Side-chain replacements in a minibinder against a Bacillaceae glutaredoxin domain

The site on this glutaredoxin domain-containing protein from Bacillaceae poses a mixed chemical problem. Much of it consists of loops, where exposed backbone groups and hydrophobic side chains lie among acidic and basic residues. A binder has to cover the nonpolar surface while leaving polar groups either solvated or paired.

Target sequence: MIMNTKVVIYTAEGCSFCIKQKEWLDNHSIEYKEKKVEFEKNRQELLEKKVLGVPYTIIKIEDEPNEITVAGFKLNKLESLLLED

Starting minibinder, 94 residues: GIRRKLRRVYRELRRRGVSSREIERLIEELIDLMERVGVYDVEFREYEGFILIYIYLSEDDEDADFVILLPDSPEDVERALRRARRILEERERQ

Here is the predicted structure of the unmutated complex.
């Protein structure tokens, strides 16, 4: 069963793992919003979250009170969170 | 190598006015730690208002590489460098 899920990924230009994660999301037809840290607003959001770097992924599932966060490039974790068995 | 590249990062932080004795100490500690852990390579990209450091833990590692964001305040840079140190120290124990 697929819930209404929103995925946000923070990225930087030339970040190879960011590129790989976006390709993985595209290959699985998962919609996402990309927030590039070249824009100061997006950098400030990460600093407020005390996030070390990119890629950084936020997953919001409808009707769930808490966001799920994934720091770094972790495809196995994304599979378990976003793909059904 | 890694030593030369990280010392260039420190020089750039100095040029930007985002330097401190603590940042210099942390950079030198990271250099030593990365050599001890066997970090494969580092690269960095300079942006207006921040620097990204790409840390490659092995040539083929798909899940273990990470990128550190160094912003434009000494306190935030110190915090980022200390977190990088912790990550590498944890990998050293594995």
């Amino acid at each position: 069963m697929i819930m209404n899920t929103k995925v946000v990924i923070y990225t930087a230009e030339g970040c190879s793992f960011c590129i790989k994660q976006k390709e993985w999301l595209d290959n699985h037809s998962i919609e996402y919003k990309e927030k590039k840290v070249e824009f100061e607003k997006n950098r400030q959001e990460l600093l407020e979250k005390k996030v070390l770097g990119v890629p950084y992924t936020i997953i919001k599932i409808e009707d769930e009170p808490n966001e799920i966060t994934v720091a770094g490039f972790k495809l196995n974790k994304l599979e378990s969170l976003l793909l059904e068995d | 190598g890694i030593r030369r590249k990280l010392r260039r990062v420190y020089r750039e932080l100095r040029r930007r006015g985002v330097s401190s004795r603590e940042i210099e100490r942390l950079i030198e500690e990271l250099i030593d730690l990365m050599e001890r852990v066997g970090v494969y390579d580092v690269e960095f990209r300079e942006y207006e208002g921040f620097i990204l450091i790409y840390i490659y833990l092995s040539e083929d590692d798909e899940d273990a590489d990470f990128v550190i964001l160094l912003p434009d305040s000494p306190e935030d840079v110190e915090r980022a460098l200390r977190r990088a140190r912790r990550i590498l120290e944890e990998r050293e124990r594995q």

All structures and effects on binding described here come from computation, not from experiment.

The starting binder meets the target mainly through its strands. Binder Tyr47, Phe50 and Tyr54 face the target around Glu13 to Cys15, Val37, Glu38 and Arg43, while strand 3 runs past target Phe17 and Val54 and pairs with the backbone of target Leu52. Each variant is made from the current lead, initially this starting design, and compared with it.

1. Tyr47Phe removes the hydroxyl from a strand 1 residue that hydrogen-bonds to the backbone of target Glu13 and rests against target Glu38. Predicted binding is essentially unchanged, and the starting design remains the current lead. The ring still meets Glu38, the hydrogen bond is gone, and binder Leu69 gains contact with target Leu52. In this background the hydroxyl appears dispensable.

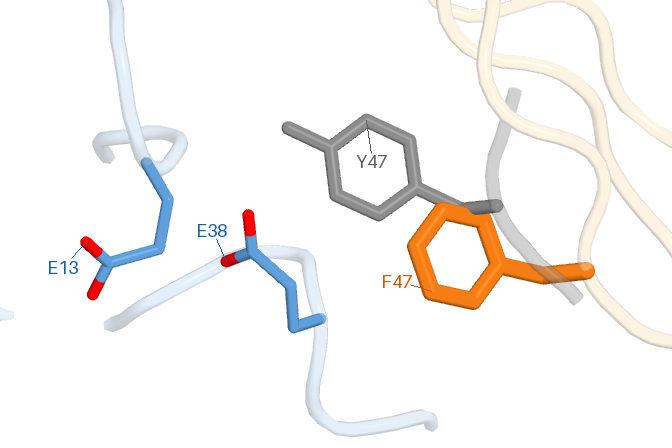
Tyr47Phe beside target Glu13 and Glu38, with the old side chain in gray, the new one in orange and target residues in blue. In every panel, a dashed line is a polar contact in that particular model; the text goes by what most predictions agree on, which may be fewer bonds.

2. Asp63Glu lengthens an acidic loop residue that only grazes target Phe73, Lys74 and Leu75. The replacement leaves predicted binding about the same and is not kept. Glu63 finds no lasting partner, although binder Asp61 gains a salt bridge to target Lys20 and binder Leu69 meets target Leu52. These added contacts bring no evident net benefit.

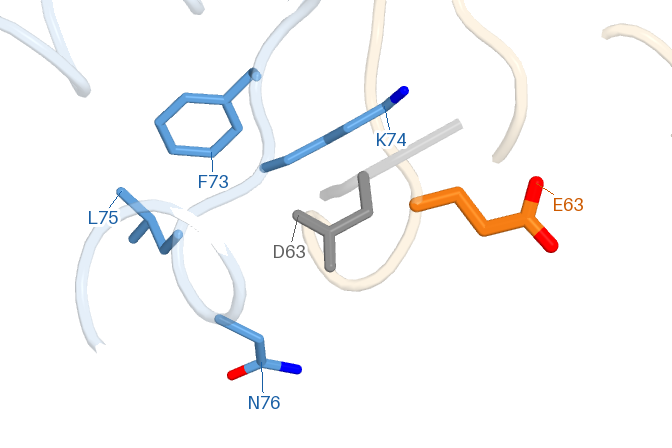
Asp63Glu with target Phe73, Lys74, Leu75 and Asn76.

3. Asp65Asn exchanges a carboxylate for an amide on strand 3, where the aspartate lies against target Phe17. Predicted binding is improved, and this variant becomes the current lead. Asn65 keeps the Phe17 contact, and binder Leu69 adds packing against target Leu52. A neutral group of similar size probably costs less to withdraw from water beside an aromatic ring.

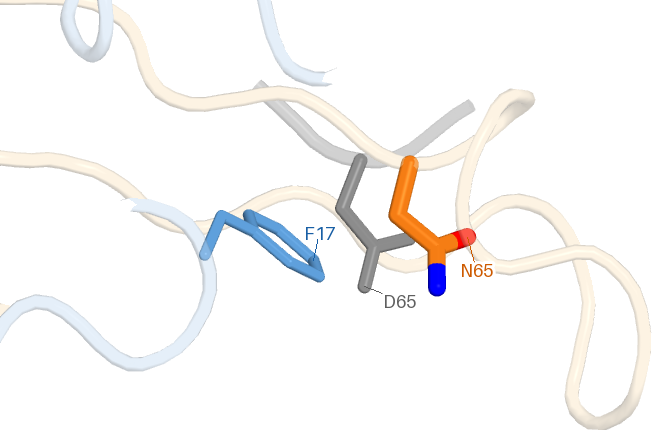
Asp65Asn next to target Phe17.

4. Leu52Asn puts a polar amide on binder strand 2 in place of a leucine that contacts target Val54. Predicted binding is greatly reduced, so the leucine stays. The variant cannot be placed reliably on the target, leaving its contacts unknown. Loss of hydrophobic packing, at the interface or within the binder, is a plausible cause.

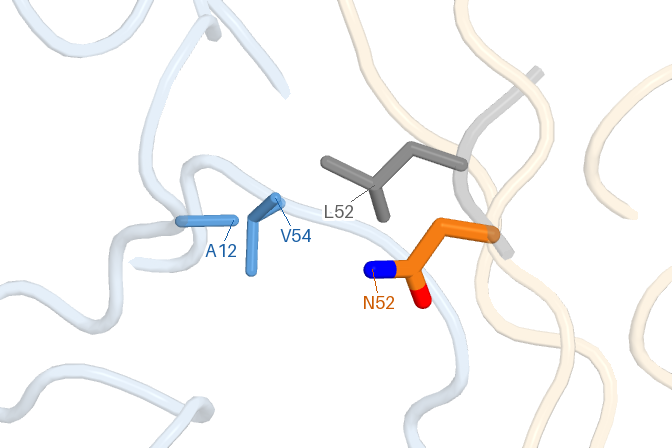
Binder Leu52Asn with target Ala12 and Val54.

5. Phe50Gly removes a strand 2 ring that lies across target Val37, Glu38 and Arg43. With glycine, predicted binding is reduced, and the variant is dropped. Position 50 no longer holds any consistent contact with the target. The ring probably supplies useful cover for the valine and the aliphatic parts of the charged side chains, and glycine may also loosen the strand.

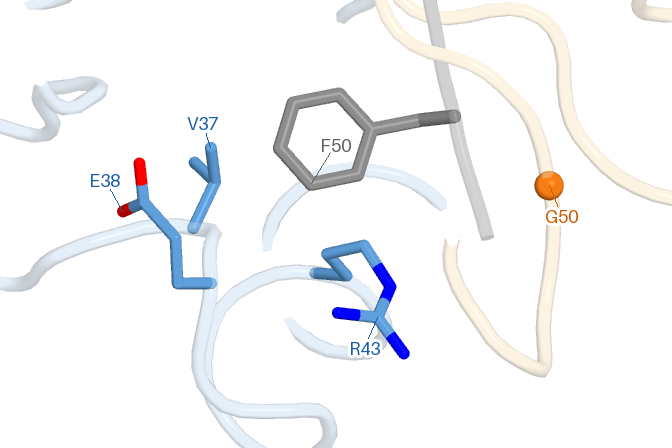
Phe50Gly opposite target Val37, Glu38 and Arg43.

6. Phe66Asp introduces a charge on strand 3, at a residue that only brushes target Phe17. Predicted binding is reduced, and the current lead stands. The aspartate makes the same marginal contact, so the interface does not explain the loss. A hydrophobic side chain here may support the binder's own fold.

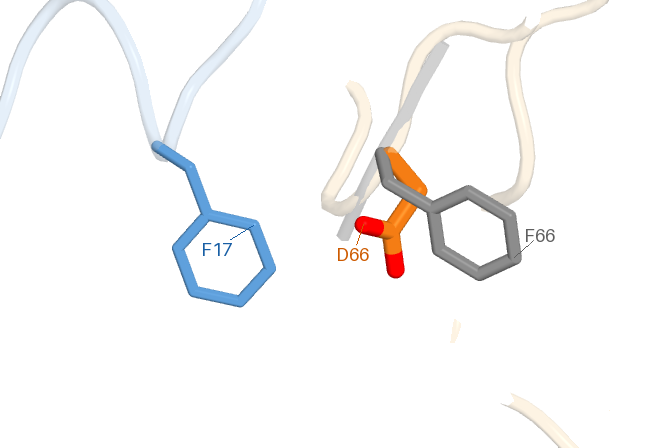
Phe66Asp near target Phe17, with the earlier binder superimposed on the new pose.

7. Phe66Gln replaces the same ring, at the fringe of target Phe17, with a neutral polar side chain. This variant also shows reduced predicted binding and is set aside. Gln66 skims target Gly72, binder Leu52 gains contact with target Ala12, and binder Tyr54 hydrogen-bonds to the backbone of target Gly14. Since glutamine is uncharged, lost hydrophobic character is the likelier common cause at position 66.

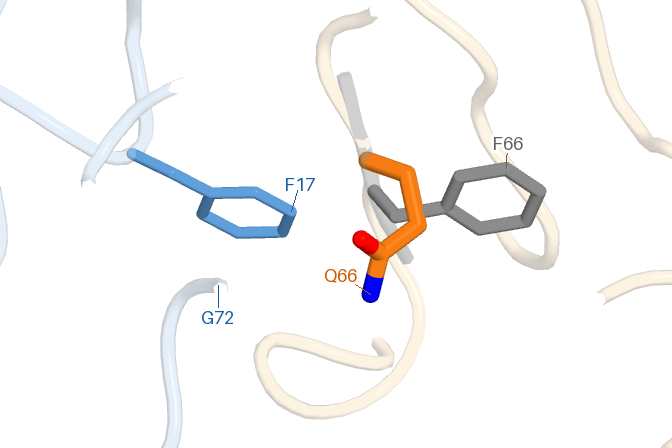
Phe66Gln with target Phe17 and Gly72.

8. Arg45Gln shortens and neutralizes a strand 1 side chain that hydrogen-bonds to the backbone of target Glu13. The result is reduced predicted binding, and arginine is retained. Gln45 has no persistent target contact. It may be too short to reach that backbone, and it lacks a positive charge that could suit the acidic surroundings.

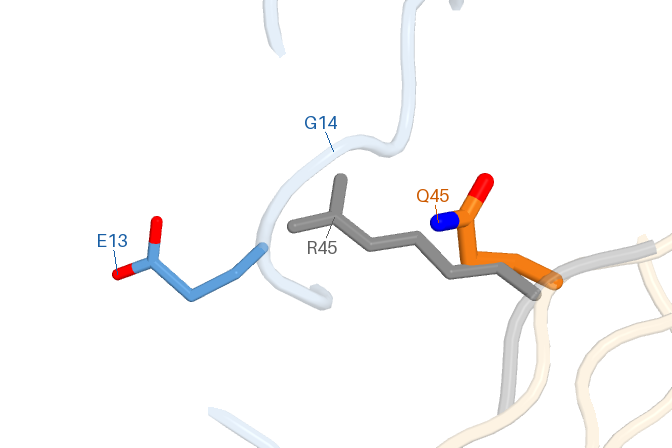
Arg45Gln beside target Glu13 and Gly14.

9. Phe66Ile places a branched aliphatic residue where the strand 3 ring lightly touches target Phe17. Predicted binding is about unchanged, and the current lead keeps phenylalanine. Ile66 makes no stable target contact, but binder Asp63 now meets target Gly14 and Ile19, and binder Ala64 forms a backbone hydrogen bond with that glycine. Tolerance of isoleucine, but not aspartate or glutamine, suggests that this position needs hydrophobicity more than aromaticity.

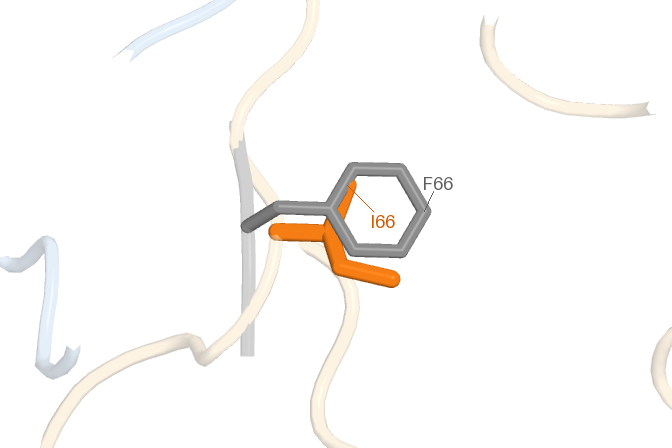
Phe66Ile with the earlier binder overlaid on the new pose and no target residue near enough to draw.

10. Glu62Asp shortens a loop residue that forms a salt bridge with target Lys20 and lies against both that lysine and target Phe73. No clear change in predicted binding follows, and the replacement is not carried forward. Asp62 preserves the salt bridge while touching target Phe17 and Phe73. The loop seems able to present either acid to the lysine.

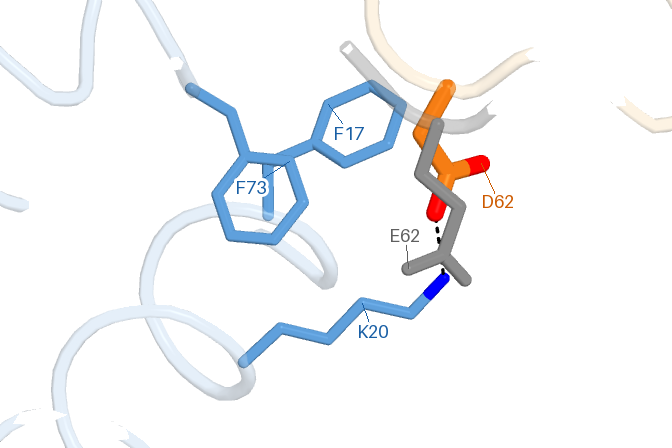
Glu62Asp among target Phe17, Lys20 and Phe73.

11. Tyr47Phe is now made in the Asn65 background, where the tyrosine contacts target Ala12 and Glu38 and hydrogen-bonds to the backbone of target Glu13. This time predicted binding is reduced, so tyrosine stays. Phe47 has no consistent contact with the target, whereas in variant 1 it still met Glu38. The hydroxyl may help hold the ring in place, to a degree that depends on the rest of the interface.

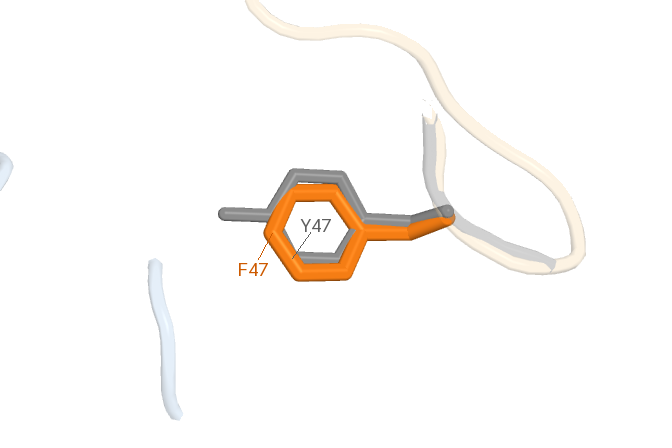
Tyr47Phe with the earlier binder superimposed on the new pose and no target residue within drawing range.

12. Leu69Arg puts a long cation on strand 3, at a residue that both packs against target Leu52 and pairs with its backbone. Predicted binding is sharply reduced, and the variant is discarded. No trustworthy bound arrangement emerges, so any explanation is tentative. Arginine may fit poorly on this nonpolar patch and be repelled by nearby target Arg43.

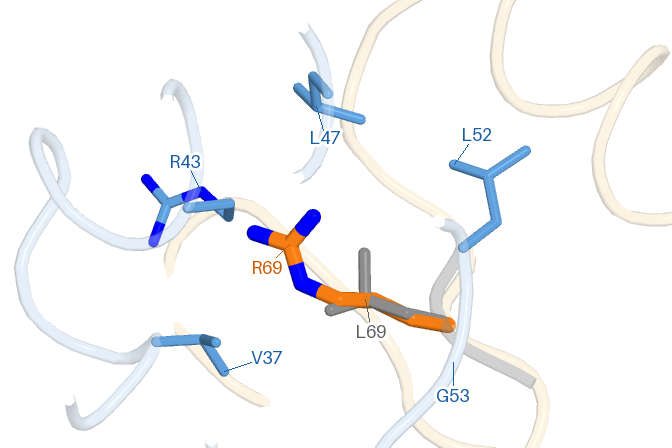
Leu69Arg overlaid on the earlier design's pose, with target Val37, Arg43, Leu47, Leu52 and Gly53.

13. Arg45Pro substitutes proline for the strand 1 arginine that reaches the backbone of target Glu13. The loss in predicted binding is large, and the current lead stands. The binder's position on the target becomes uncertain. Proline gives up the arginine's reach, as glutamine does, but it also lacks a backbone NH and may distort the sheet, which could account for the greater penalty.

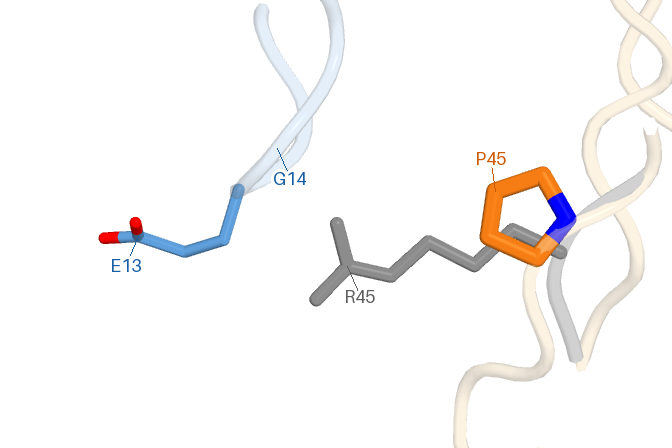
Arg45Pro placed on the earlier design's pose, beside target Glu13 and Gly14.

14. Asn65Tyr brings a large aromatic side chain to the strand 3 position resting on target Phe17. Predicted binding is reduced, and asparagine is kept. Tyr65 still touches Phe17, so that contact alone does not distinguish the residues. Taken with variant 3, the result suggests a preference for a compact, neutral side chain.

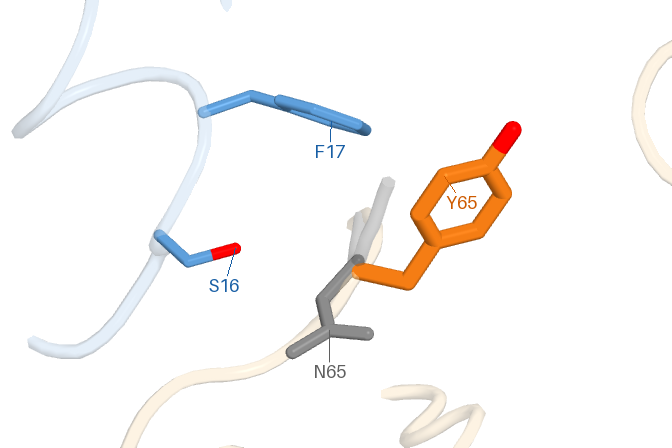
Asn65Tyr near target Ser16 and Phe17, with the earlier binder overlaid on the new pose.

15. Tyr40Lys changes a strand 1 residue that has no regular contact with the target. Predicted binding is improved, making Asp65Asn + Tyr40Lys the current lead. Lys40 does not engage the target either, so the contacts leave the gain unexplained. An indirect effect on the binder's structure or overall charge is possible.

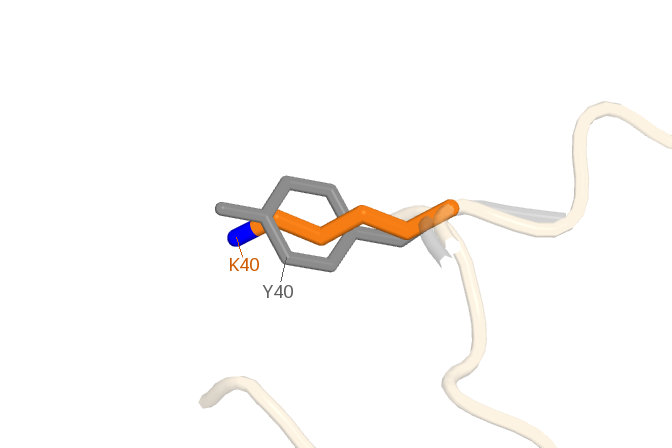
Tyr40Lys with the earlier binder superimposed on the new pose and no target residue close enough to show.

16. Glu62Trp exchanges the loop acid paired with target Lys20 for a bulky indole. Predicted binding is strongly reduced, and glutamate remains. Trp62 lies against target Phe17, Lys20 and Phe73, but the salt bridge is gone and the binder shifts. Binder Tyr47 and Phe50 gain contact with target Ala12, and the hydrogen bond to the target Glu13 backbone passes from binder Tyr54 to Tyr47. Binder Tyr54 also leaves target Gly14, and binder Leu57 leaves target Phe17. The new packing apparently cannot repay the lost charge pair and the displacement.

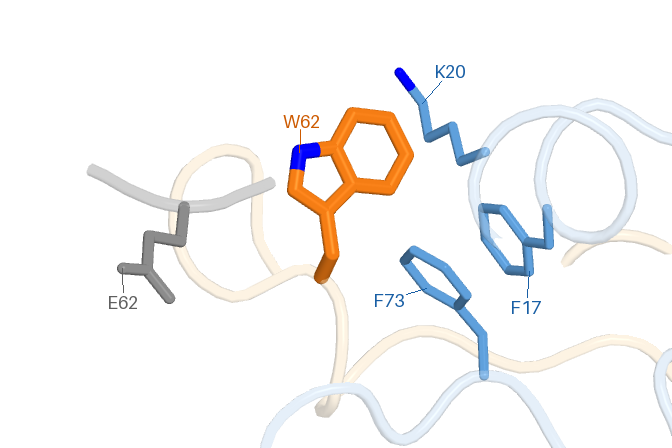
Glu62Trp with target Phe17, Lys20 and Phe73, the earlier binder overlaid on the new pose.

17. Arg83Leu places a shorter, nonpolar side chain on helix 3, where arginine makes only glancing contact with target Leu52, Gly53, Ala71 and Gly72. Predicted binding is improved, and the replacement joins the current lead. Leu83 settles against target Leu52, probably extending the hydrophobic contact there without the cost of partly burying a charge.

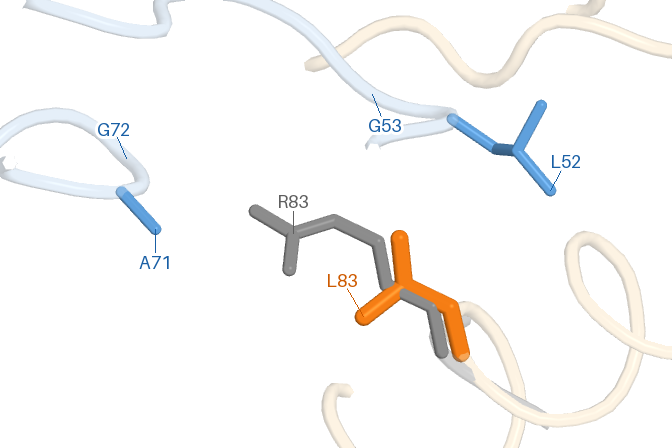
Arg83Leu with target Leu52, Gly53, Ala71 and Gly72.

The best design overall is Tyr40Lys + Asp65Asn + Arg83Leu. Its predicted binding is greatly improved over the start, and its interface is modelled with confidence.

Final sequence: GIRRKLRRVYRELRRRGVSSREIERLIEELIDLMERVGVKDVEFREYEGFILIYIYLSEDDEDANFVILLPDSPEDVERALRLARRILEERERQ

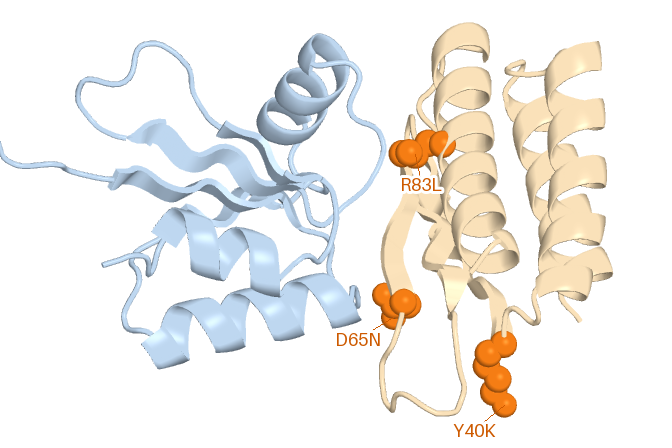
The final complex, with the target in pale blue, the binder in pale orange and the side chains of Tyr40Lys + Asp65Asn + Arg83Leu as orange spheres.

The predictions favor a binder that pairs with the target's exposed backbone and covers the adjoining nonpolar surface. On strand 3, binder Val67 and Leu69 form backbone hydrogen bonds with target Val54 and Leu52, respectively, and binder Leu69, Pro71, Ala80 and Leu83 gather around that target leucine. On strand 2, binder Phe50 and Leu52 supply hydrophobic bulk against target Arg43 and Val37. Binder position 66 also favors a hydrophobic residue, perhaps for the sake of the fold.

Among the polar positions, binder residue 65 does best with a small neutral amide, which in the final model hydrogen-bonds to the backbone of target Gly14 and Ser16. The preceding loop should offer an acid to target Lys20, a role filled by binder Glu62 in earlier models and Asp61 in the final one. Binder Arg45 and Tyr47 are worth keeping, although their hydrogen bonds to target Glu13 do not appear in every model, and binder Lys40 is favored for reasons the contacts do not reveal. The predictions argue against polar or charged replacements at binder positions 52, 66 and 69, glycine at 50, proline at 45, and large aromatic side chains at 62 or 65.